Our starting design was a nanobody of 117 residues that sat against its target, a PadR N-terminal domain-containing transcription regulator from Oscillospiraceae, using its CDR3 loop and some nearby framework. Nothing here was measured: structures and outcomes alike were computed.

The target sequence was: MNVLIERRRPMRSAEITKKIPLELLCIRLLEERDMYGYEMVQEIRKRSEGLLELNITTLYLALKRLNEHGYVSMYYSDAEAARERSRIYYHLEETVGEYKQKLKEEYERVTLGVRRFLEFGQP

The starting binder, numbered sequentially rather than by an antibody scheme, was: QLQLVESGGGLVQAGGSMRLSCAASGSISNTYMGWHRQAPGKQRELVAAIVGGGTYYDDSVKGRFTISRDNTKNTVYLQMNSLKVEDTAVYYCARVGIDYGDFQMYWGQGTQVTVSS

A model of the two together, with the target as the first chain:
């Protein structure tokens, strides 16, 4: 018999850093205008000069988390409805401000922490 | 390749009930499934959705409509009670999937619901 007492595991620093950059990237793009998923993948690659290459599923998971928390909404193009499929567009909600700032601060804190660790004992 | 086939629409008197069904050709477990409707001259609007263990309802149908799914039959249902003339529309089953390198909303062919006074 497997009796498991589970405790909620705190997020590791690496998990936080990975999640924070993706959601921040999405928020930053959608602040400019509504976009569809593939368009966002292309913009991230272009603006990072090829250093950030996301597959569409990874991007979608970040957008889904933002949607579940009410920071991003989804809608579809009417032009494609008669063809049995519609492109999904993403829109940034006005409520994101505090969350964006929190994400930015956490990323900056983790980045500084890593830098200080790597520079430990250096003059 | 996933196909969605709606059924159950028709004519019903105001105050009546109707159940719509949407049969999928593949598994619908843990996927977004939804019902949307489009009245003449209006934009298609989300009515109800189910994903994972959660459901959503438009305010205009809360308490009157119920979305459910049967994963063994790969079928999603919309039970519509206390129907009003303003519920008259073509109702579409919808699912999220991947095509052309992006997530897309996929639609069934639609089923007409007409509520007469």
């Amino acid at each position: 018999m497997n009796v498991l007492i589970e405790r909620r595991r705190p997020m590791r620093s690496a998990e936080i850093t990975k999640k924070i950059p993706l959601e921040l990237l999405c928020i930053r793009l959608l602040e400019e205008r509504d976009m569809y998923g593939y368009e966002m993948v292309q913009e991230i690659r272009k603006r990072s000069e090829g250093l950030l290459e996301l597959n569409i599923t990874t991007l979608y998971l970040a957008l889904k988390r933002l949607n579940e928390h009410g920071y991003v909404s989804m809608y579809y193009s009417d032009a494609e409805a008669a063809r049995e499929r519609s492109r999904i567009y993403y829109h940034l909600e006005e409520t994101v401000g505090e969350y964006k700032q929190k994400l930015k601060e956490e990323y900056e804190r983790v980045t500084l922490g890593v830098r200080r660790f790597l520079e430990f004992g250096q003059p | 390749q996933l196909q969605l086939v709606e059924s159950g629409g028709g004519l019903v008197q105001a105050g009546g009930s109707m159940r719509l069904s949407c049969a999928a050709s593949g598994s619908i477990s843990n996927t977004y499934m939804g019902w949307h409707r489009q009245a003449p001259g209006k934009q298609r609007e989300l009515v109800a959705a189910i994903v994972g263990g959660g459901t959503y309802y438009d305010d205009s149908v809360k308490g009157r409509f119920t979305i459910s799914r049967d994963n063994t039959k790969n079928t999603v249902y919309l039970q519509m009670n206390s129907l009003k003339v303003e519920d008259t529309a073509v109702y579409y089953c919808a699912r999220v999937g991947i095509d052309y390198g992006d997530f897309q909303m996929y639609w069934g062919q639609g089923t007409q619901v007409t509520v007469s006074s």

In CDR3, Asp102 hydrogen-bonded to the backbone of target Gly37 and Tyr38, while Phe103 rested on the target helix bearing Ile56, Thr57 and Tyr60. Binder Met105 and Trp107 paired backbone to backbone with Ser86 and Glu84 in a target loop, whose Arg85 met binder Tyr100 and Tyr106. Binder Val96 touched target Ile88, and framework His36 hydrogen-bonded to target Tyr76.

Round one put phenylalanine in place of binder Asp102, after which predicted affinity fell far below that of the start. The model could no longer place the binder reliably. A carboxylate can accept hydrogen bonds from backbone amides and a bulky phenyl ring cannot, so the hold on target Gly37 and Tyr38 was probably forfeited.

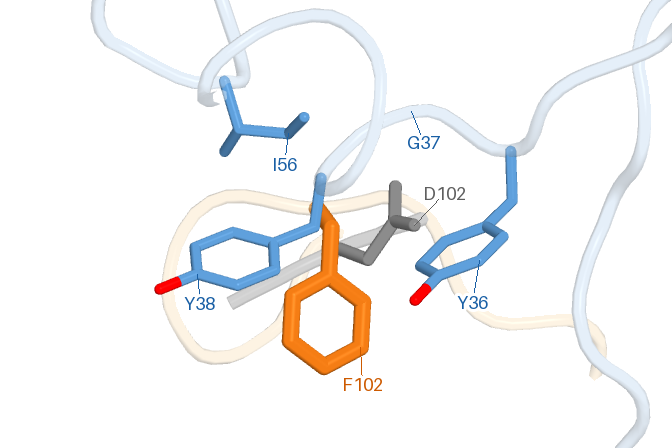
Phenylalanine in place of Asp102, laid onto the earlier pose, with the old side chain gray, the new one orange, and target Tyr36, Gly37, Tyr38 and Ile56 blue. The close-ups each come from a single predicted structure, whose polar contacts are dashed; the discussion ignores those that don't recur across predictions.

Round two tried glutamine in place of binder Met105. Taken alone, this mutation was expected to make binding much less tight, and it left the pose uncertain. Glutamine could in principle keep the backbone bond to target Ser86, so the trouble may have been a polar amide on a surface that preferred hydrocarbon.

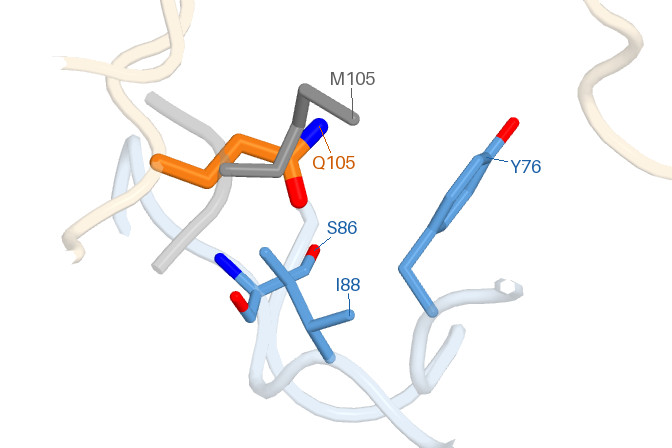
Glutamine in place of Met105, laid onto the earlier pose beside target Tyr76, Ser86 and Ile88.

In round three, the binder with proline in place of Asp102 gripped the target far less tightly in the model. No dependable pose emerged. Proline has nothing to offer the backbone of target Gly37 and Tyr38, and its ring may also have distorted CDR3.

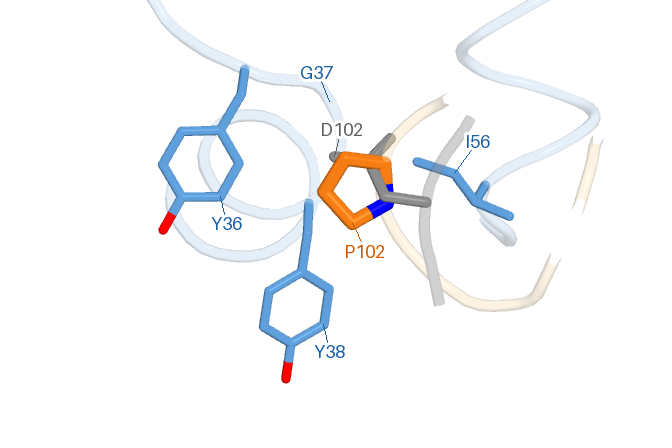
Proline in place of Asp102, overlaid on the earlier pose near target Gly37 and Tyr38.

Round four assessed isoleucine in place of Val96 together with phenylalanine in place of Asp102; the binder was predicted to underperform the start badly. Its placement was too uncertain to say whether isoleucine kept valine's contact with target Ile88. The phenylalanine had done comparable harm alone, so this said little about isoleucine.

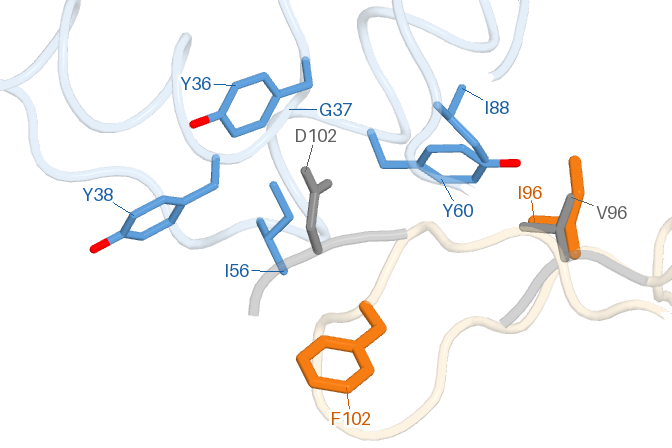
Isoleucine in place of Val96 and phenylalanine in place of Asp102, on the earlier pose with target Gly37, Tyr38, Tyr60 and Ile88.

Round five put alanine in place of binder Tyr100 and valine in place of Met105, and the predicted effect was stronger binding. Alanine gave up tyrosine's hydrogen bond and packing with target Arg85. Valine kept the backbone bond to target Ser86 and added contact with Ile88, and the pose shifted. A branched, nonpolar residue suits an extended backbone, but neither mutation was tested alone. Both were carried forward in the best design so far.

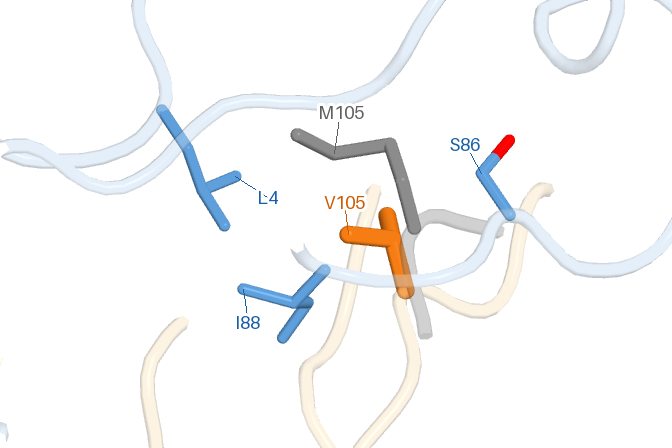
Valine in place of Met105, with target Leu4, Ser86 and Ile88.

After round six put tyrosine in place of Gln104, the binder showed a computed gain in affinity over the best design so far. Glutamine had only grazed the target from Arg85 to Ile88. Tyrosine lay against target Arg85 and Arg87 and hydrogen-bonded to the latter, which also gained a salt bridge to binder Asp102. Aromatic rings sit well against arginine's flat, charged end, which plausibly explained the gain. Tyr104 was kept.

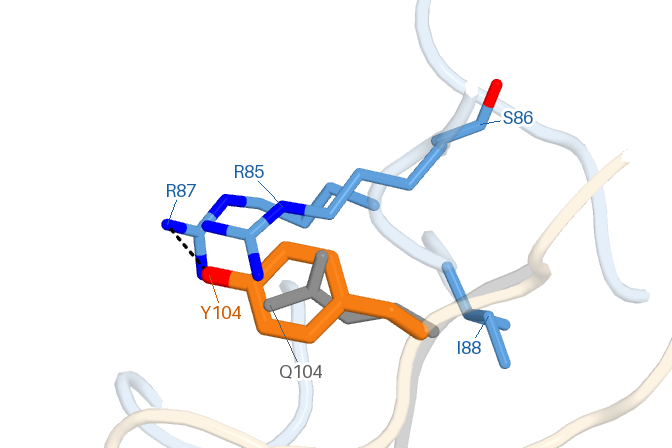
Tyrosine in place of Gln104, with target Arg85, Ser86, Arg87 and Ile88.

Round seven tried glycine in place of binder Ala100. This variant was expected to bind about as tightly as the best design so far. Neither residue made lasting contact with the target, so the methyl group apparently mattered little. Alanine stayed.

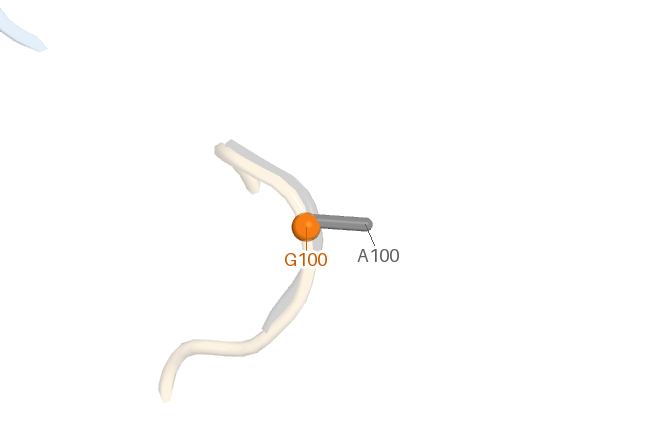
Glycine in place of Ala100, with no target residue near enough to draw.

In round eight, the binder with glutamate in place of Val96 was modelled to grip about as tightly as the best design so far. Valine by then had no consistent target contact, whereas glutamate leaned on and hydrogen-bonded to target Tyr60 and formed a salt bridge with Lys64. Binder Asp99 and Tyr104 also gained contacts with the target loop. Perhaps the cost of stripping water from the carboxylate cancelled these additions. Valine stayed.

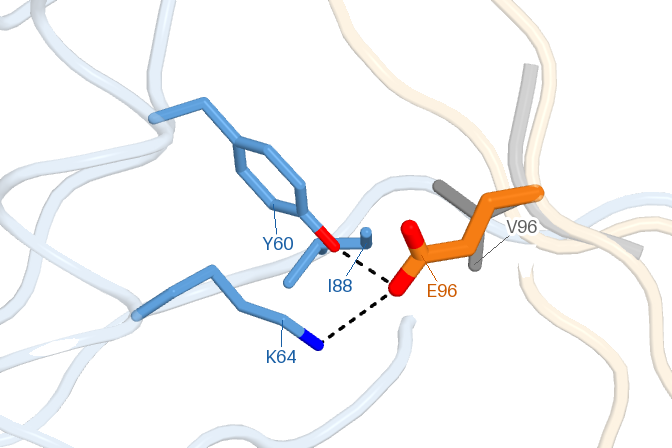
Glutamate in place of Val96, with target Tyr60, Lys64 and Ile88.

Round nine assessed aspartate in place of Tyr104; in the prediction, the binder greatly underperformed the best design so far. It found no trustworthy pose. You might have expected an acid to suit target Arg85 and Arg87, but charge on a short side chain seemed no substitute for the ring's broad contact.

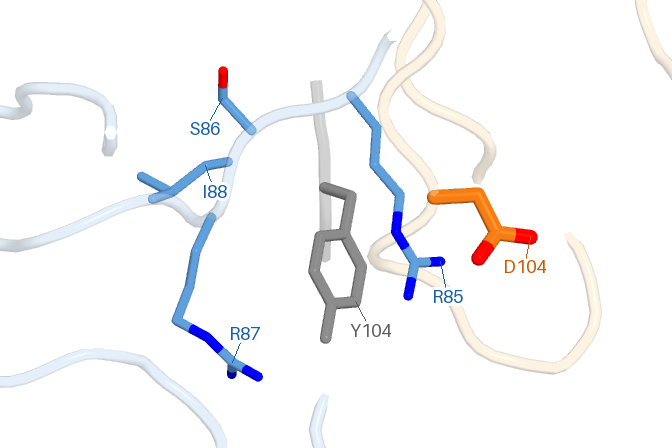
Aspartate in place of Tyr104, laid onto the earlier pose near target Arg85 and Arg87.

Round ten put tyrosine in place of binder Gly101, and the expected effect was stronger binding. Glycine had merely brushed target Tyr38 and Ile56, while the new ring settled against Tyr38, probably burying more surface. Elsewhere, binder Val96, Tyr104 and Trp107 gained packing with target Ile88, Ser86 and Glu84 respectively, while binder Val105 and Trp107 lost packing with target Tyr76 and Ser86. Tyr101 joined the best design so far.

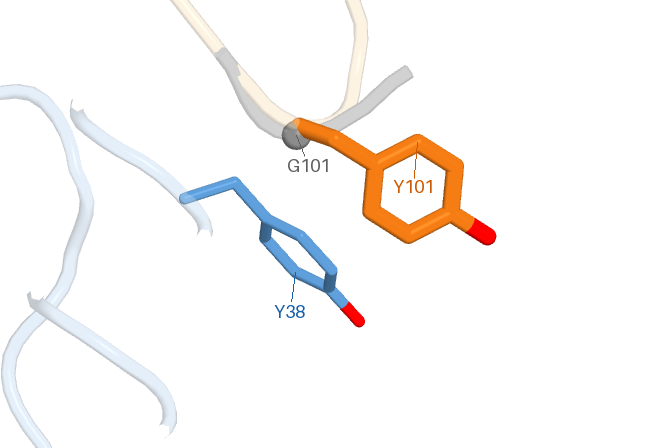
Tyrosine in place of Gly101, with target Tyr38.

In round eleven, the variant with serine in place of binder Tyr104 showed sharply reduced predicted binding. Its position on the target was unresolved. Serine kept a hydroxyl but presumably could not span target Arg85 to Arg87. Since glutamine had supported a pose earlier, short polar side chains seemed especially unsuitable here.

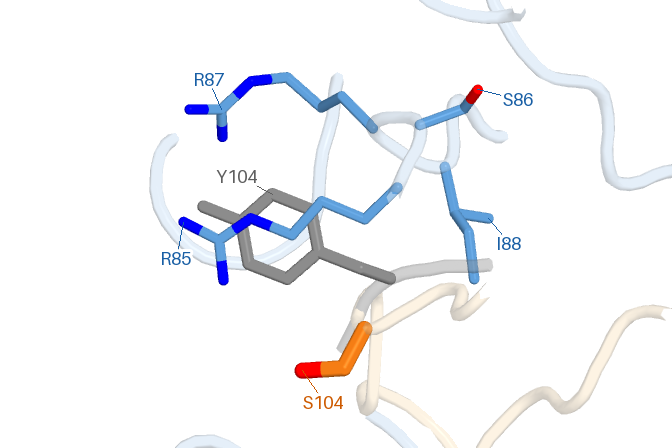
Serine in place of Tyr104, overlaid on the earlier pose along target Arg85 to Ile88.

Round twelve put phenylalanine in place of Asn30, in CDR1, and glutamate in place of Tyr101, after which the binder lost predicted affinity relative to the best design so far. Position 30 still scarcely reached target Lys64, and glutamate still lay against target Tyr38, but binder His36 lost its hydrogen bond to target Tyr76. An acid may be a poorer partner for Tyr38 than a ring, though the two mutations could not be separated.

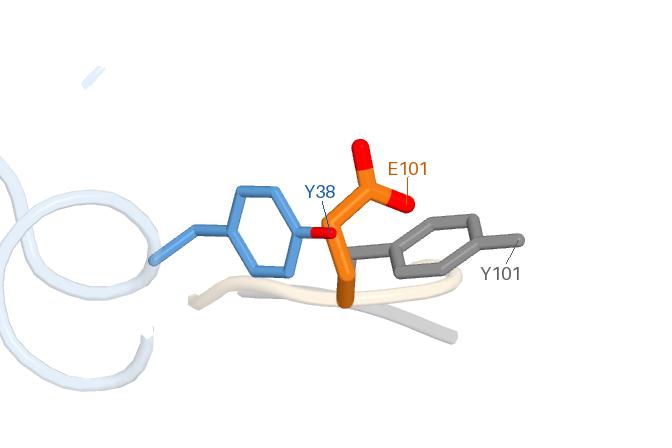
Glutamate in place of Tyr101, with target Tyr38.

Round thirteen combined isoleucine in place of binder Asp102 with tyrosine in place of Phe103. Taken together, they were expected to loosen binding. Isoleucine touched target Tyr36 and Arg87, without aspartate's bonds to the target backbone or its salt bridge. Tyrosine kept target Tyr60 but traded Ile56 and Thr57 for packing and a backbone bond with Ile88. Binder Tyr101 gained contacts with target Ile56 and Tyr60, while binder Ile98 left Ile56 and binder Tyr104 lost its hydrogen bond to Arg87. The new contacts may have partly offset the losses, but neither mutation was kept.

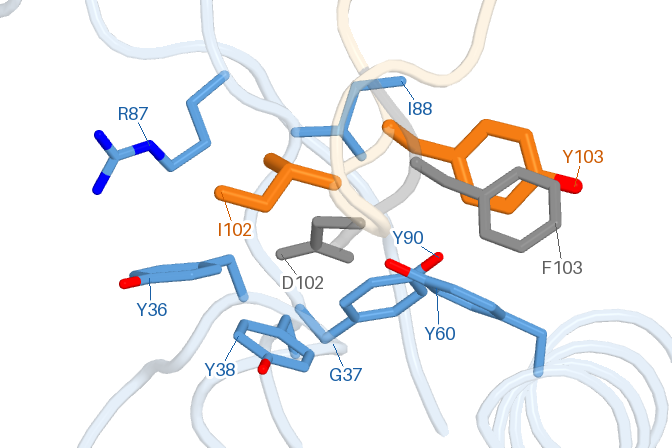
Isoleucine in place of Asp102 and tyrosine in place of Phe103, with target Tyr36, Tyr60, Arg87 and Ile88.

In round fourteen, the binder with glutamate in place of Tyr106 was computed to grip less tightly than the best design so far. Tyrosine had lain against target Arg85 and hydrogen-bonded to it; glutamate hardly reached Arg85 or Glu84, whose like charge may have repelled it. Target Arg87 also lost its salt bridge to binder Asp102 and its hydrogen bond to binder Tyr104.

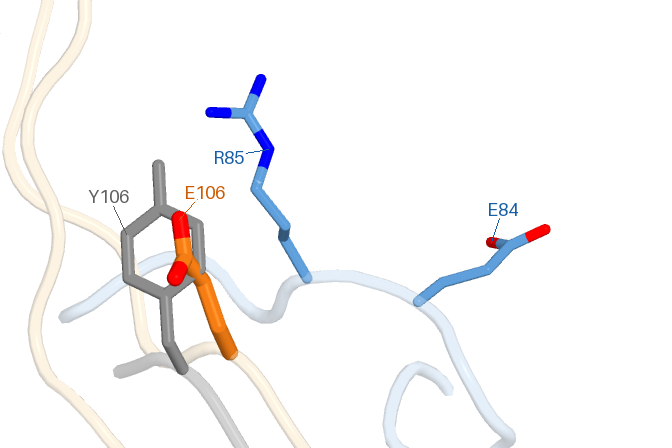
Glutamate in place of Tyr106, with target Glu84 and Arg85.

Round fifteen assessed phenylalanine in place of Asp102, now in the best design so far; the binder was predicted to underperform it by a wide margin. Again there was no reliable pose. The added tyrosines apparently could not make up for an aspartate that had engaged both the target backbone and target Arg87.

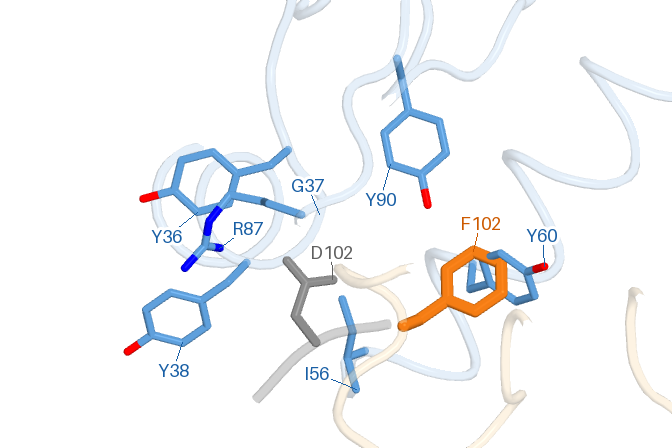
Phenylalanine in place of Asp102, laid onto the earlier pose near target Gly37, Tyr38 and Arg87.

Round sixteen put methionine in place of binder Phe103, and the predicted effect was much weaker binding. Methionine contacted target Tyr60 and Ile88, with a backbone hydrogen bond to Tyr60, but left Ile56 and Thr57. The pose shifted, binder Val96 came off target Ile88, and binder Asp102 lost its bond to target Gly37. The rigid ring had probably helped hold its neighbours in position.

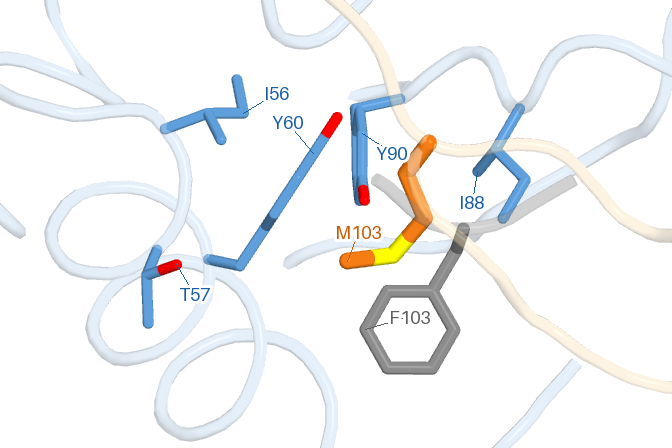
Methionine in place of Phe103, with target Ile56, Thr57, Tyr60 and Ile88.

The best variant overall was that of round ten, carrying Ala100, Tyr101, Tyr104 and Val105. It had a confidently modelled interface and was predicted to bind far better than the start.

Its sequence was: QLQLVESGGGLVQAGGSMRLSCAASGSISNTYMGWHRQAPGKQRELVAAIVGGGTYYDDSVKGRFTISRDNTKNTVYLQMNSLKVEDTAVYYCARVGIDAYDFYVYWGQGTQVTVSS

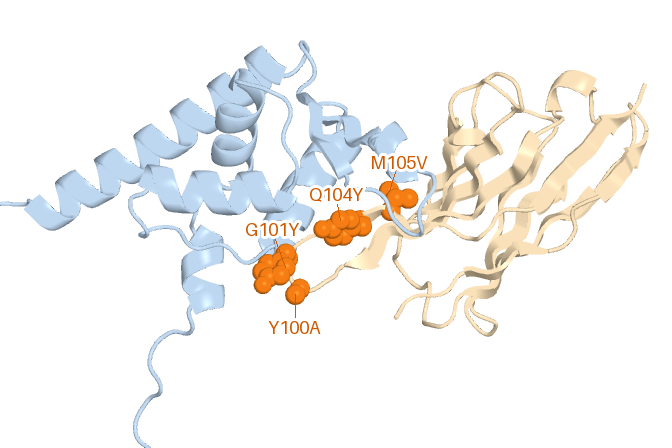
The whole final complex, with the target pale blue, the binder pale orange, and side chains that differ from the start as orange spheres.

So what did this target want? The predictions favored an interface carried by binder positions 101 to 107. They preferred aspartate at 102, for the backbone of target Gly37 and Tyr38 and the charge of Arg87, and phenylalanine at 103, for the helix from Ile56 to Tyr60. They favored tyrosine at 101 against target Tyr38, and at 104 and 106 against the loop's arginines. A nonpolar residue at 105 paired with that loop's backbone, as did Trp107, which was never varied. Positions 96 and 100 were more forgiving.

The things to avoid, by these predictions, were hydrophobic residues or proline at 102, methionine at 103, short polar residues at 104, glutamine at 105, and trading an interface tyrosine for an acid, even beside an arginine.